Designing a nanobody against an EVE domain-containing protein

The target, an EVE domain-containing protein from Eubacteriales (possibly one domain of it): MTSWVIPCNEKYYNHRDAFANLEYIDWRQSTNVEIGDEVYIYVGQSVGAILYKCNVINVDMNTCSDNDMEYNINGQLSTVGRYMRLKLVQSFEDGKFPRKALLENGLKTVQGPTKATEQLIAYLEQ

The starting nanobody: QVQLQESGGGSVQAGGSLRLSCVASGSVSSINIMDWYRQAPGKQRELVAGISRYGYTYYGDFVKGRFTISRDNAKNTVYLQMDSLKPEDTAVYYCAADTGDPYDLGDTYWGHGTQVTVSS

Structure prediction before any mutation:
């Protein structure tokens, strides 16, 4: 089992409504995640924090669901791509895991998917 | 690595029109949204308009239908048609390019700005 930190760009994705309304979230897969891995979603731009913990329940999907596209805020209509399916485990308050504290506890960058270090996992699980 | 060059600024009488252009160069295939911002002296920079590579557009509340953003993806150019200009539209107008998408934070690149001055 590997834990990942993966960015969400709130400029382009309505994460609050998506995670509130969808049973599963289909997310672009750009790394070799496996079923049973954990994903922490870092929401960038104005939030600047980890807000969601998810489990990976499917991988290497060739399309996302049409329902996920309703939350995409850039006008793209195509569902074709490489996707993983995430199930929400827990939401966090906006102030609980902010960027500054994440950087102090082992996170180096939020520009793309990165494996969480043991230090970061210990911080996130407190 | 994106460079932006604005043009089309200048002076115009109230009620007049101007058309701003911004040409992107460098790593242009990575650009998703191109925006216009403006900043008047002593004020914070504010969003004027934006357009995605897919044609999705949005405007700042103060625009109220007076400005129109458009984009030519083949030329990597964004345009801002500004009509019914008012003295309060006087500002430096900045082009911005954003390389993000729903799943990638990307980077924001800025032009050097072009002055728009609207006389009463």
């Amino acid at each position: 089992m590997t834990s990942w930190v993966i960015p969400c760009n709130e400029k382009y994705y309505n994460h609050r409504d998506a995670f509130a309304n969808l049973e599963y979230i289909d997310w672009r897969q750009s790394t070799n995640v496996e079923i049973g891995d954990e994903v922490y979603i870092y929401v960038g731009q104005s939030v600047g924090a980890i807000l969601y913990k998810c489990n990976v329940i499917n991988v290497d999907m060739n399309t996302c669901s049409d329902n996920d596209m309703e939350y995409n805020i850039n006008g793209q209509l195509s569902t074709v791509g490489r996707y993983m399916r995430l199930k929400l485990v827990q939401s966090f308050e906006d102030g609980k895991f902010p960027r500054k504290a994440l950087l102090e506890n082992g996170l180096k960058t939020v520009q793309g998917p990165t494996k969480a270090t043991e230090q970061l996992i210990a911080y996130l699980e407190q | 690595q994106v460079q932006l060059q604005e043009s089309g600024g200048g002076s115009v009488q109230a009620g007049g029109s101007l058309r701003l252009s911004c040409v992107a160069s460098g790593s242009v295939s990575s650009i998703n949204i191109m925006d216009w911002y403006r900043q008047a002296p002593g004020k914070q920079r504010e969003l004027v308009a934006g357009i995605s590579r897919y044609g999705y557009t949005y405007y700042g509340d103060f625009v109220k239908g007076r400005f129109t953003i458009s984009r030519d993806n083949a030329k990597n150019t964004v345009y801002l048609q500004m009509d019914s200009l008012k003295p309060e539209d006087t500002a430096v107008y900045y082009c911005a390019a954003d390389t993000g998408d729903p799943y990638d934070l990307g980077d924001t690149y800025w032009g050097h700005g072009t002055q728009v001055t609207v006389s009463s």

Residues are numbered sequentially along each chain, not by an antibody scheme. Every structure and binding outcome here was computed, and nothing was measured.

The site combined target strand residues, including P7 to N9, W27, R28, Y42 and G44, with loops carrying K11 to Y13, N72 to S78 and V110. The nanobody's CDR3 ran past target N9, hydrogen bonding to it through the backbone. Along this loop, D98 and D101 formed salt bridges with target K11 and R28 respectively, P102 rested on target Y12 and Y13, Y103 lay against target W27 and R28, and L105 sat among target P7, N9, G44 and V110. CDR1 met target K11 and Y12, while CDR2 faced the target loop from I73 to Q76. Each round made replacements in the best nanobody so far, called the parent.

Round 1 made Y54N+L105T, which was predicted to impair binding severely. The variant could not be placed confidently on the target. In the parent, Y54 had covered target N74 to Q76, and L105 had filled the patch around target P7 and V110. Both new side chains were smaller and more polar, so lost packing was a likely cause, though neither could be singled out.

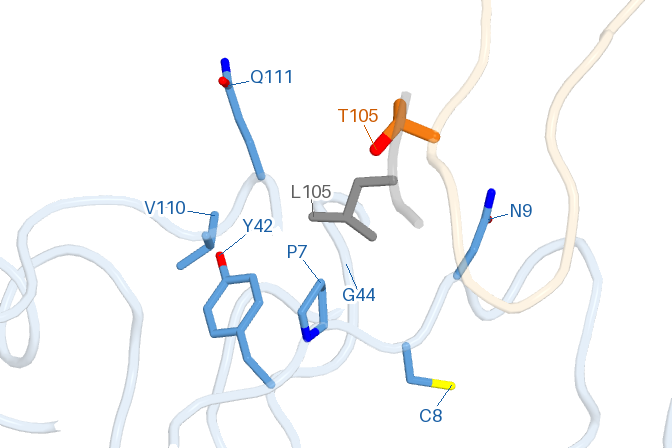
L105T beside target P7, N9, G44 and V110, with the old side chain gray, the new one orange and target residues blue. Throughout, dashed lines are the polar contacts of just the one model drawn; a bond that most other predictions lack is treated as absent in the text.

In round 2, Y54F+Y103F+D107S was predicted to impair binding. Without its hydroxyl, binder F54 lost the hydrogen bond to target Q76, along with the contact with N74. Binder F103 still lay against target W27 and R28 and also reached Y83, while position 107 made no stable contact in either form. The missing hydrogen bond may have contributed.

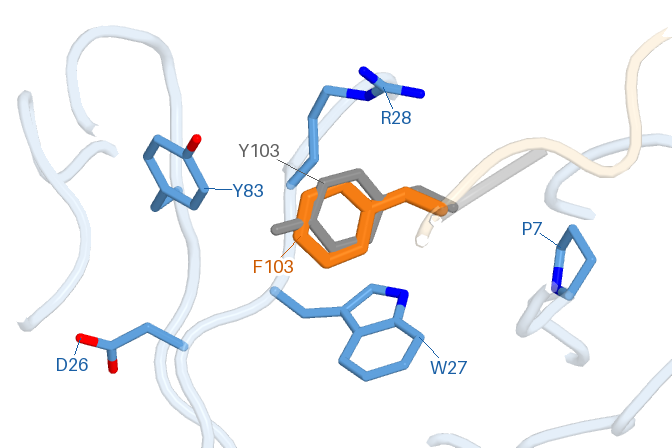
Y103F with target W27, R28 and Y83.

Round 3 brought I33V+Y56N, and predicted binding improved. Binder V33 kept target Y12 but no longer reached K11, and N56 touched target Q76 where the tyrosine had touched I73 and N74. The neighbors shifted too: binder Y54 and P102 gained target L77, and binder Y58 gained target N74, although binder S52 lost its hydrogen bond to that residue. The benefit may have come from this resettling against the target loop. The variant became the parent.

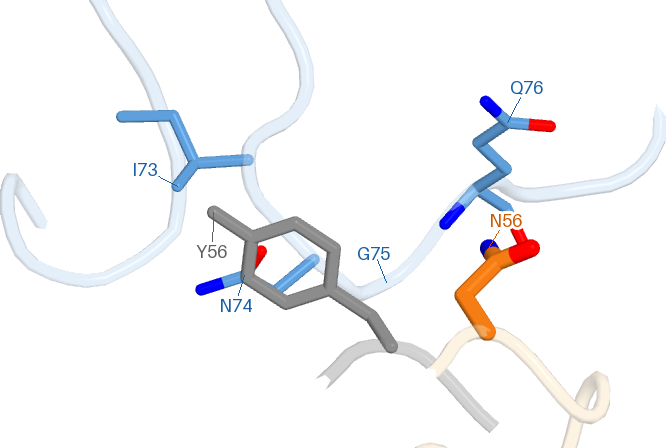
Y56N along the target loop from I73 to Q76.

Y58R+D101S+D104S, in round 4, was predicted to impair binding greatly. Binder R58 still touched target N74, and both serines kept their backbone hydrogen bonds to target N9. What disappeared was the salt bridge from binder D101 to target R28. Removing two carboxylates near that arginine probably spoiled the charge match, even with the backbone bonds intact.

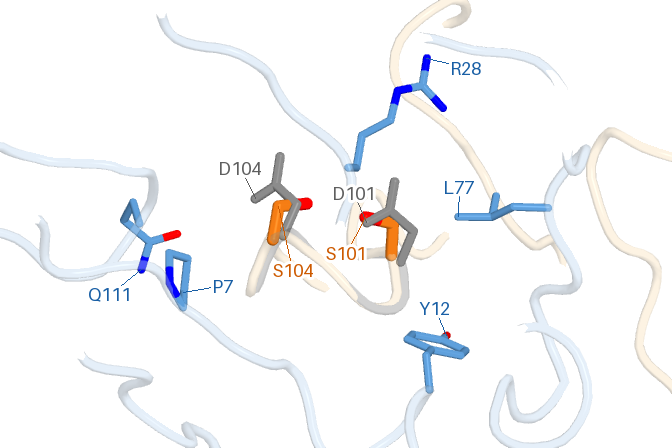
D101S and D104S with target P7, Y12, R28 and Q111.

Round 5 tried S52N+D104E+L105F, leaving predicted binding about the same. Binder N52 hydrogen bonded to the backbone of target N74, which serine had only grazed, and the longer E104 reached target R28 for a salt bridge. Binder F105 gained target C8 and Y42 but gave up V110, and binder P102 lost target L77. Gains and losses may have cancelled, and the parent was kept.

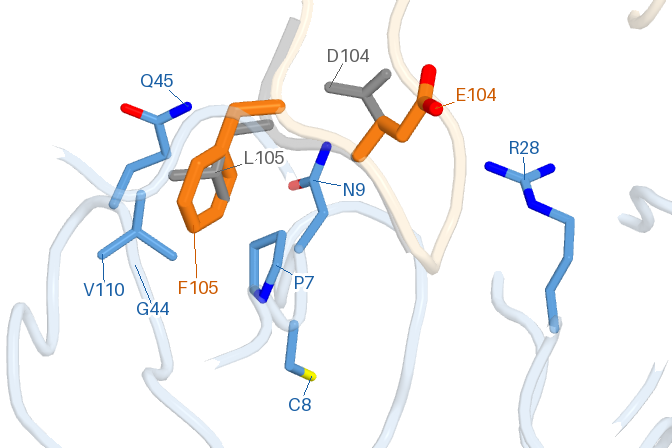
L105F and D104E near target P7, C8, N9, R28 and G44.

With Y54W+D98N+P102Y in round 6, predicted binding was sharply impaired. Binder W54 traded target L77 for N74 and G75. Neutral N98 kept the hydrogen bond to target Y12 but could not form the salt bridge to K11. Binder Y102 reached target W27 and the R28 backbone, while binder D101 lost its bridge to R28. The new contacts apparently did not make up for losing both charge pairs.

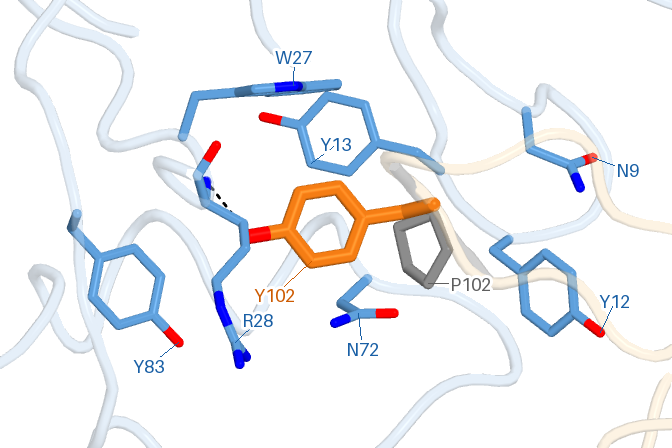
P102Y among target Y12, Y13, W27 and R28.

Round 7 combined Y54S+D104E and was predicted to impair binding. Binder E104 again paired with target R28, but S54 only brushed the target loop where tyrosine had leaned on Q76 and L77. Binder P102 and Y103 also came away from target L77, though binder N56 picked it up. Since D104E had been part of a neutral result in round 5, the small serine seemed the likelier liability.

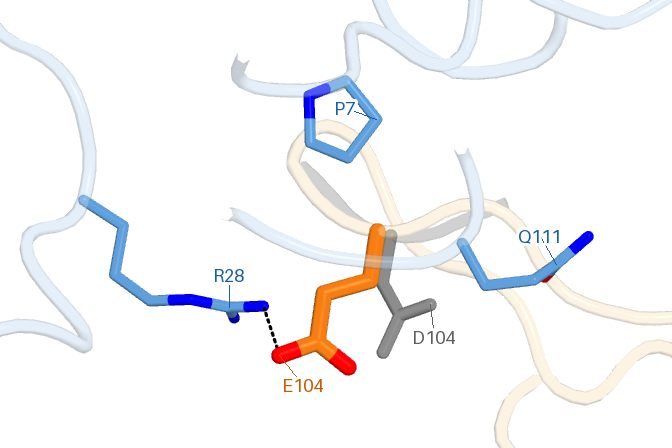
D104E with target P7, R28 and Q111.

For S52N+D98F+Y103Q in round 8, the prediction was a large impairment of binding. No reliable arrangement of the complex emerged, leaving only the old contacts to reason from. Phenylalanine could not reproduce the polar bonds of binder D98 to target K11 and Y12, and glutamine lacked the ring that binder Y103 had laid against target W27, R28 and L77. Either loss could have mattered.

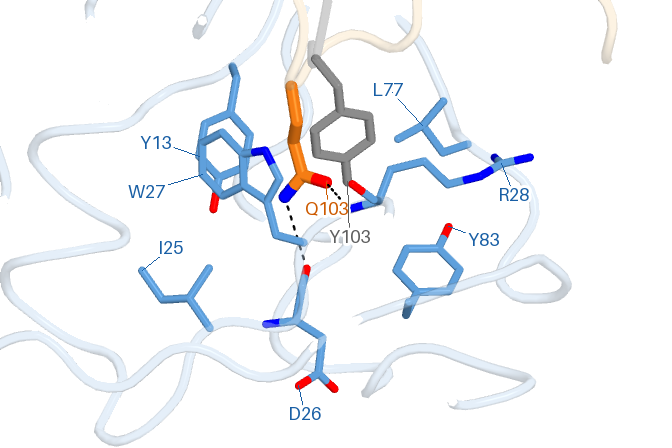
Y103Q with target W27, R28, L77 and Y83.

Round 9, Y58I+Y103L, was also predicted to impair binding severely, and the nanobody's position was again uncertain. Binder Y58 had touched target N74, and binder Y103 had covered target W27 and R28. Branched aliphatic side chains retain hydrophobicity but lack the flat face that suits tryptophan and arginine, so shape may have mattered here.

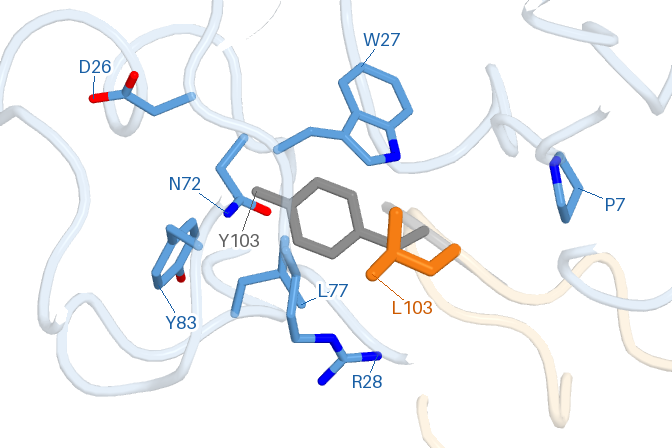
Y103L near target D26, W27, R28 and L77.

In round 10, V33W+D98Y greatly impaired predicted binding. There was no trustworthy model of the new contacts. Both binder positions had touched target Y12, so two large rings may have crowded the same spot, and the salt bridge to target K11 was no longer possible from position 98.

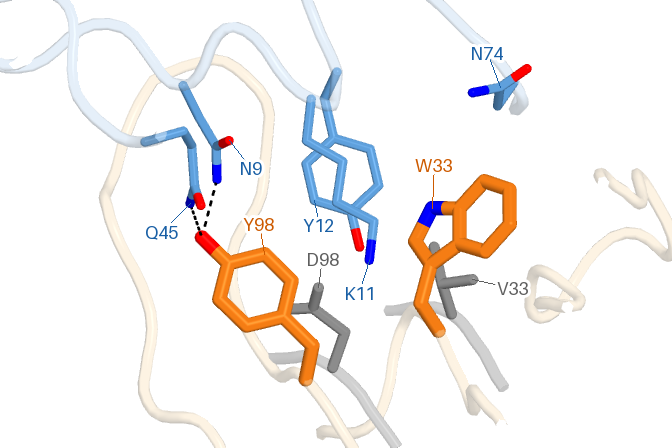
D98Y and V33W around target N9, K11 and Y12.

Round 11 introduced S52D+L105Y, which was predicted to impair binding. Binder D52 turned a marginal contact into a hydrogen bond with the backbone of target G75. Binder Y105 gained target C8 and a hydrogen bond to the G44 backbone, but lost V110. The contacts did not clearly explain the decline. Perhaps stripping water from the new polar groups cost more than their bonds returned.

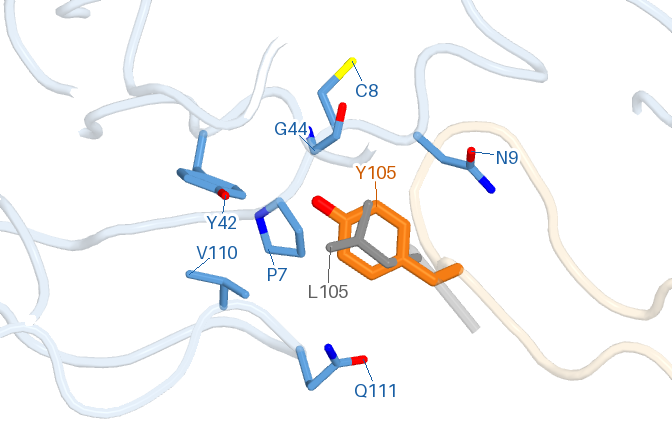
L105Y among target P7, C8, G44 and V110.

V33Y+L105F followed in round 12 and was predicted to improve binding. Binder Y33 stayed on target Y12. Binder F105 kept the leucine's target partners, P7, N9, G44 and V110, and added C8, Y42 and Q45. Target L77 moved from binder P102 and Y103 to binder N32. Fuller coverage by the phenyl ring was a plausible explanation, but L105F had also appeared in the neutral round 5, so the credit belonged to the pair. Both were carried forward.

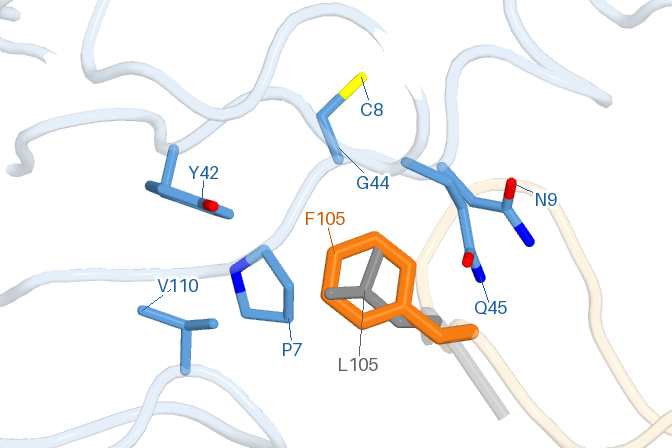
L105F with target P7, C8, Y42, Q45 and V110.

Round 13 made D98L+P102W, with a large predicted impairment of binding. Binder L98 lost the polar bonds to target K11 and Y12 and hardly reached either, although binder D35 and Y37 engaged the lysine instead. Binder W102 added target W27, but the bridge from binder D101 to target R28 broke. The same had happened in round 6, suggesting that a bulky ring at 102 disturbed its neighbor.

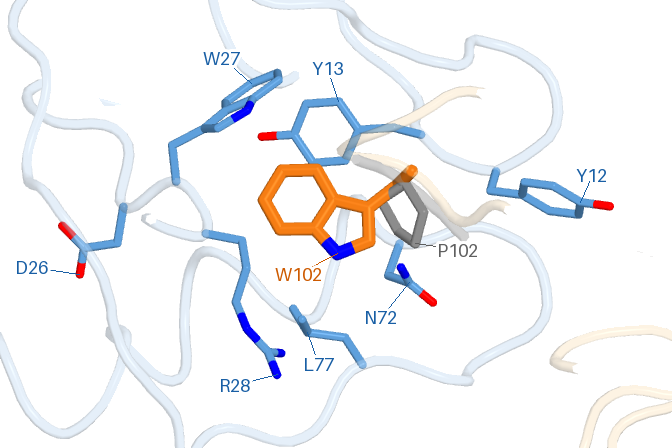
P102W beside target Y12, Y13, W27 and R28.

In round 14, D98Q+P102K left predicted binding essentially unchanged. Binder Q98 largely let go of target K11 and Y12, and binder Y37 again hydrogen bonded to the lysine. Binder K102 preserved the proline's contacts while adding a salt bridge to target D68 and a hydrogen bond to target N72. These may have offset the loss at 98, so the aspartate was not indispensable. The parent stayed in place.

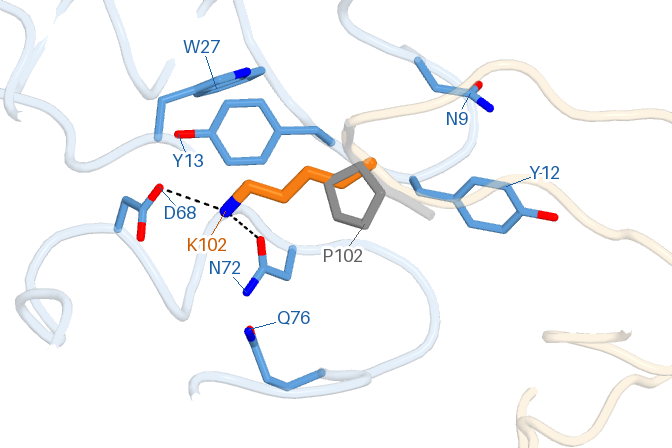
P102K with target Y12, Y13, D68 and N72.

Round 15 paired R53I+Y103L and was predicted to impair binding heavily, with no dependable placement of the nanobody. In the parent, R53 had rested on target L77, and Y103 on target W27 and R28. Y103L had now fared badly with two different partners, which strengthened the suspicion against it without isolating it.

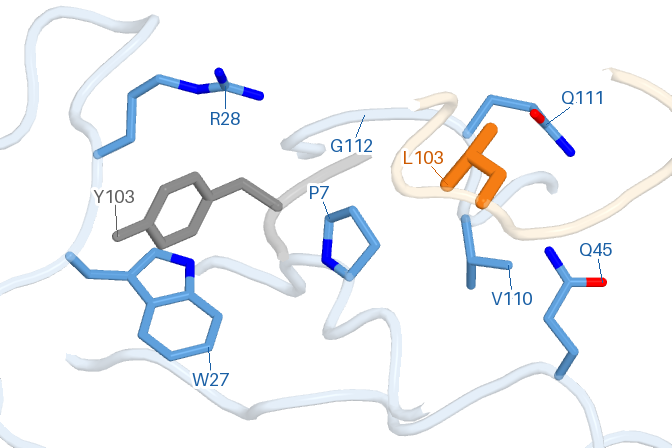
Y103L, overlaid on the parent's pose, near target W27 and R28.

In round 16, S30R+Y54R+N56Y was predicted to improve binding. Binder position 30 made no lasting contact before or after. Binder R54 kept target L77 but gave up the tyrosine's contacts with Q76 and S78 and its hydrogen bond to the L77 backbone. The restored binder Y56 covered target N74 as well as G75. That broader contact may have helped, but the contacts alone did not account for the gain. This variant became the parent.

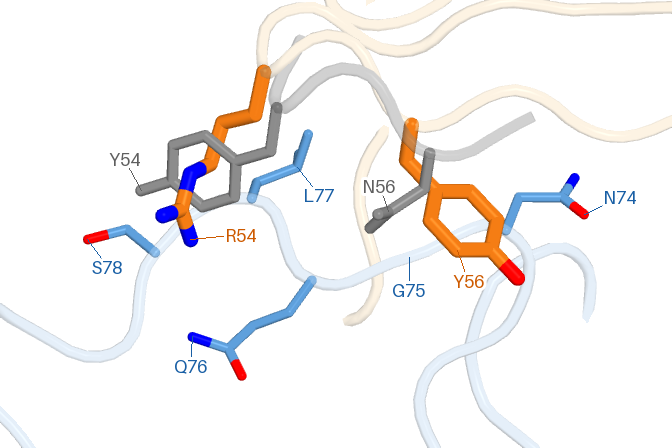
Y54R and N56Y along the target loop from N74 to S78.

Round 17 tried Y56E+Y103S+D104E, and predicted binding was severely impaired. The complex could not be modelled with confidence. The replacements removed one ring from target N74 and G75 and another from target W27 and R28. Those losses seemed likelier causes than D104E, which had kept its backbone bond to target N9 in earlier rounds.

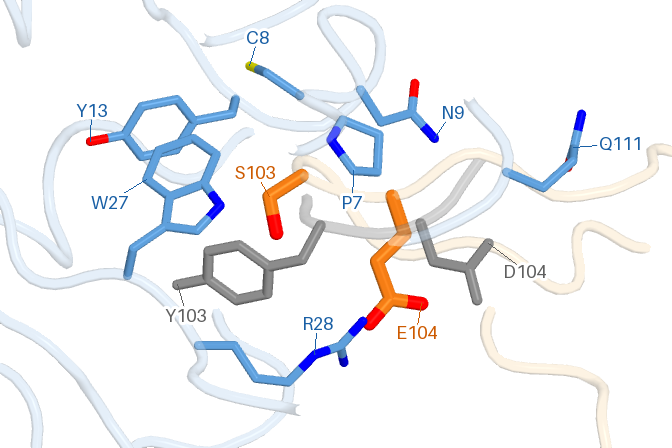
Y103S and D104E, overlaid on the parent's pose, with target N9, W27 and R28.

The best design overall came from round 16: QVQLQESGGGSVQAGGSLRLSCVASGSVSRINYMDWYRQAPGKQRELVAGISRRGYTYYGDFVKGRFTISRDNAKNTVYLQMDSLKPEDTAVYYCAADTGDPYDFGDTYWGHGTQVTVSS

It differed from the start by S30R+I33Y+Y54R+L105F, position 56 having returned to tyrosine. Its interface was confidently modelled, and it was predicted to bind far better than the starting nanobody.

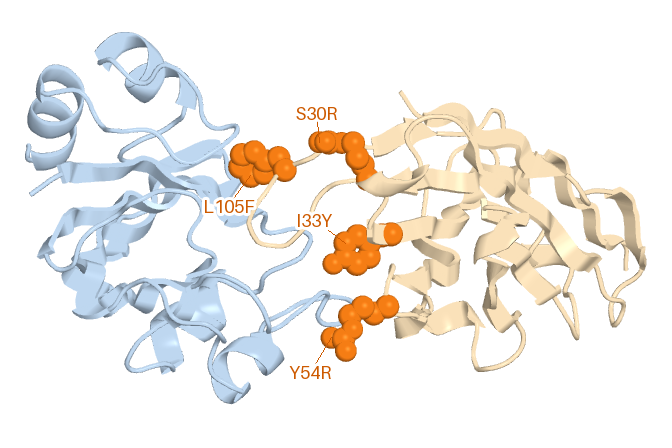
The final complex, with the target pale blue, the binder pale orange and side chains that differ from the start as orange spheres.

Taken together, the predictions favored a binder whose CDR3 backbone hydrogen bonded to target N9, with acidic and aromatic side chains around it. They favored binder D101 opposite target R28, and an aromatic ring at 103 against target W27 and R28; every variant without that ring fared much worse, though always alongside other replacements. Binder D98 suited target K11 and Y12, and was replaced without loss only when glutamine came with lysine at 102. Otherwise proline served at 102, where large rings looked best avoided. At binder 105, leucine or phenylalanine suited the patch around target P7, G44 and V110, whereas variants with threonine or tyrosine did worse.

Outside CDR3, the favored combination put binder Y33 on target Y12, a long side chain such as arginine at 54 on target L77, and tyrosines at 56 and 58 on target N74. The predictions argued against small polar residues at 54, and against accepting new hydrogen bonds as sufficient payment for lost packing or charge pairs.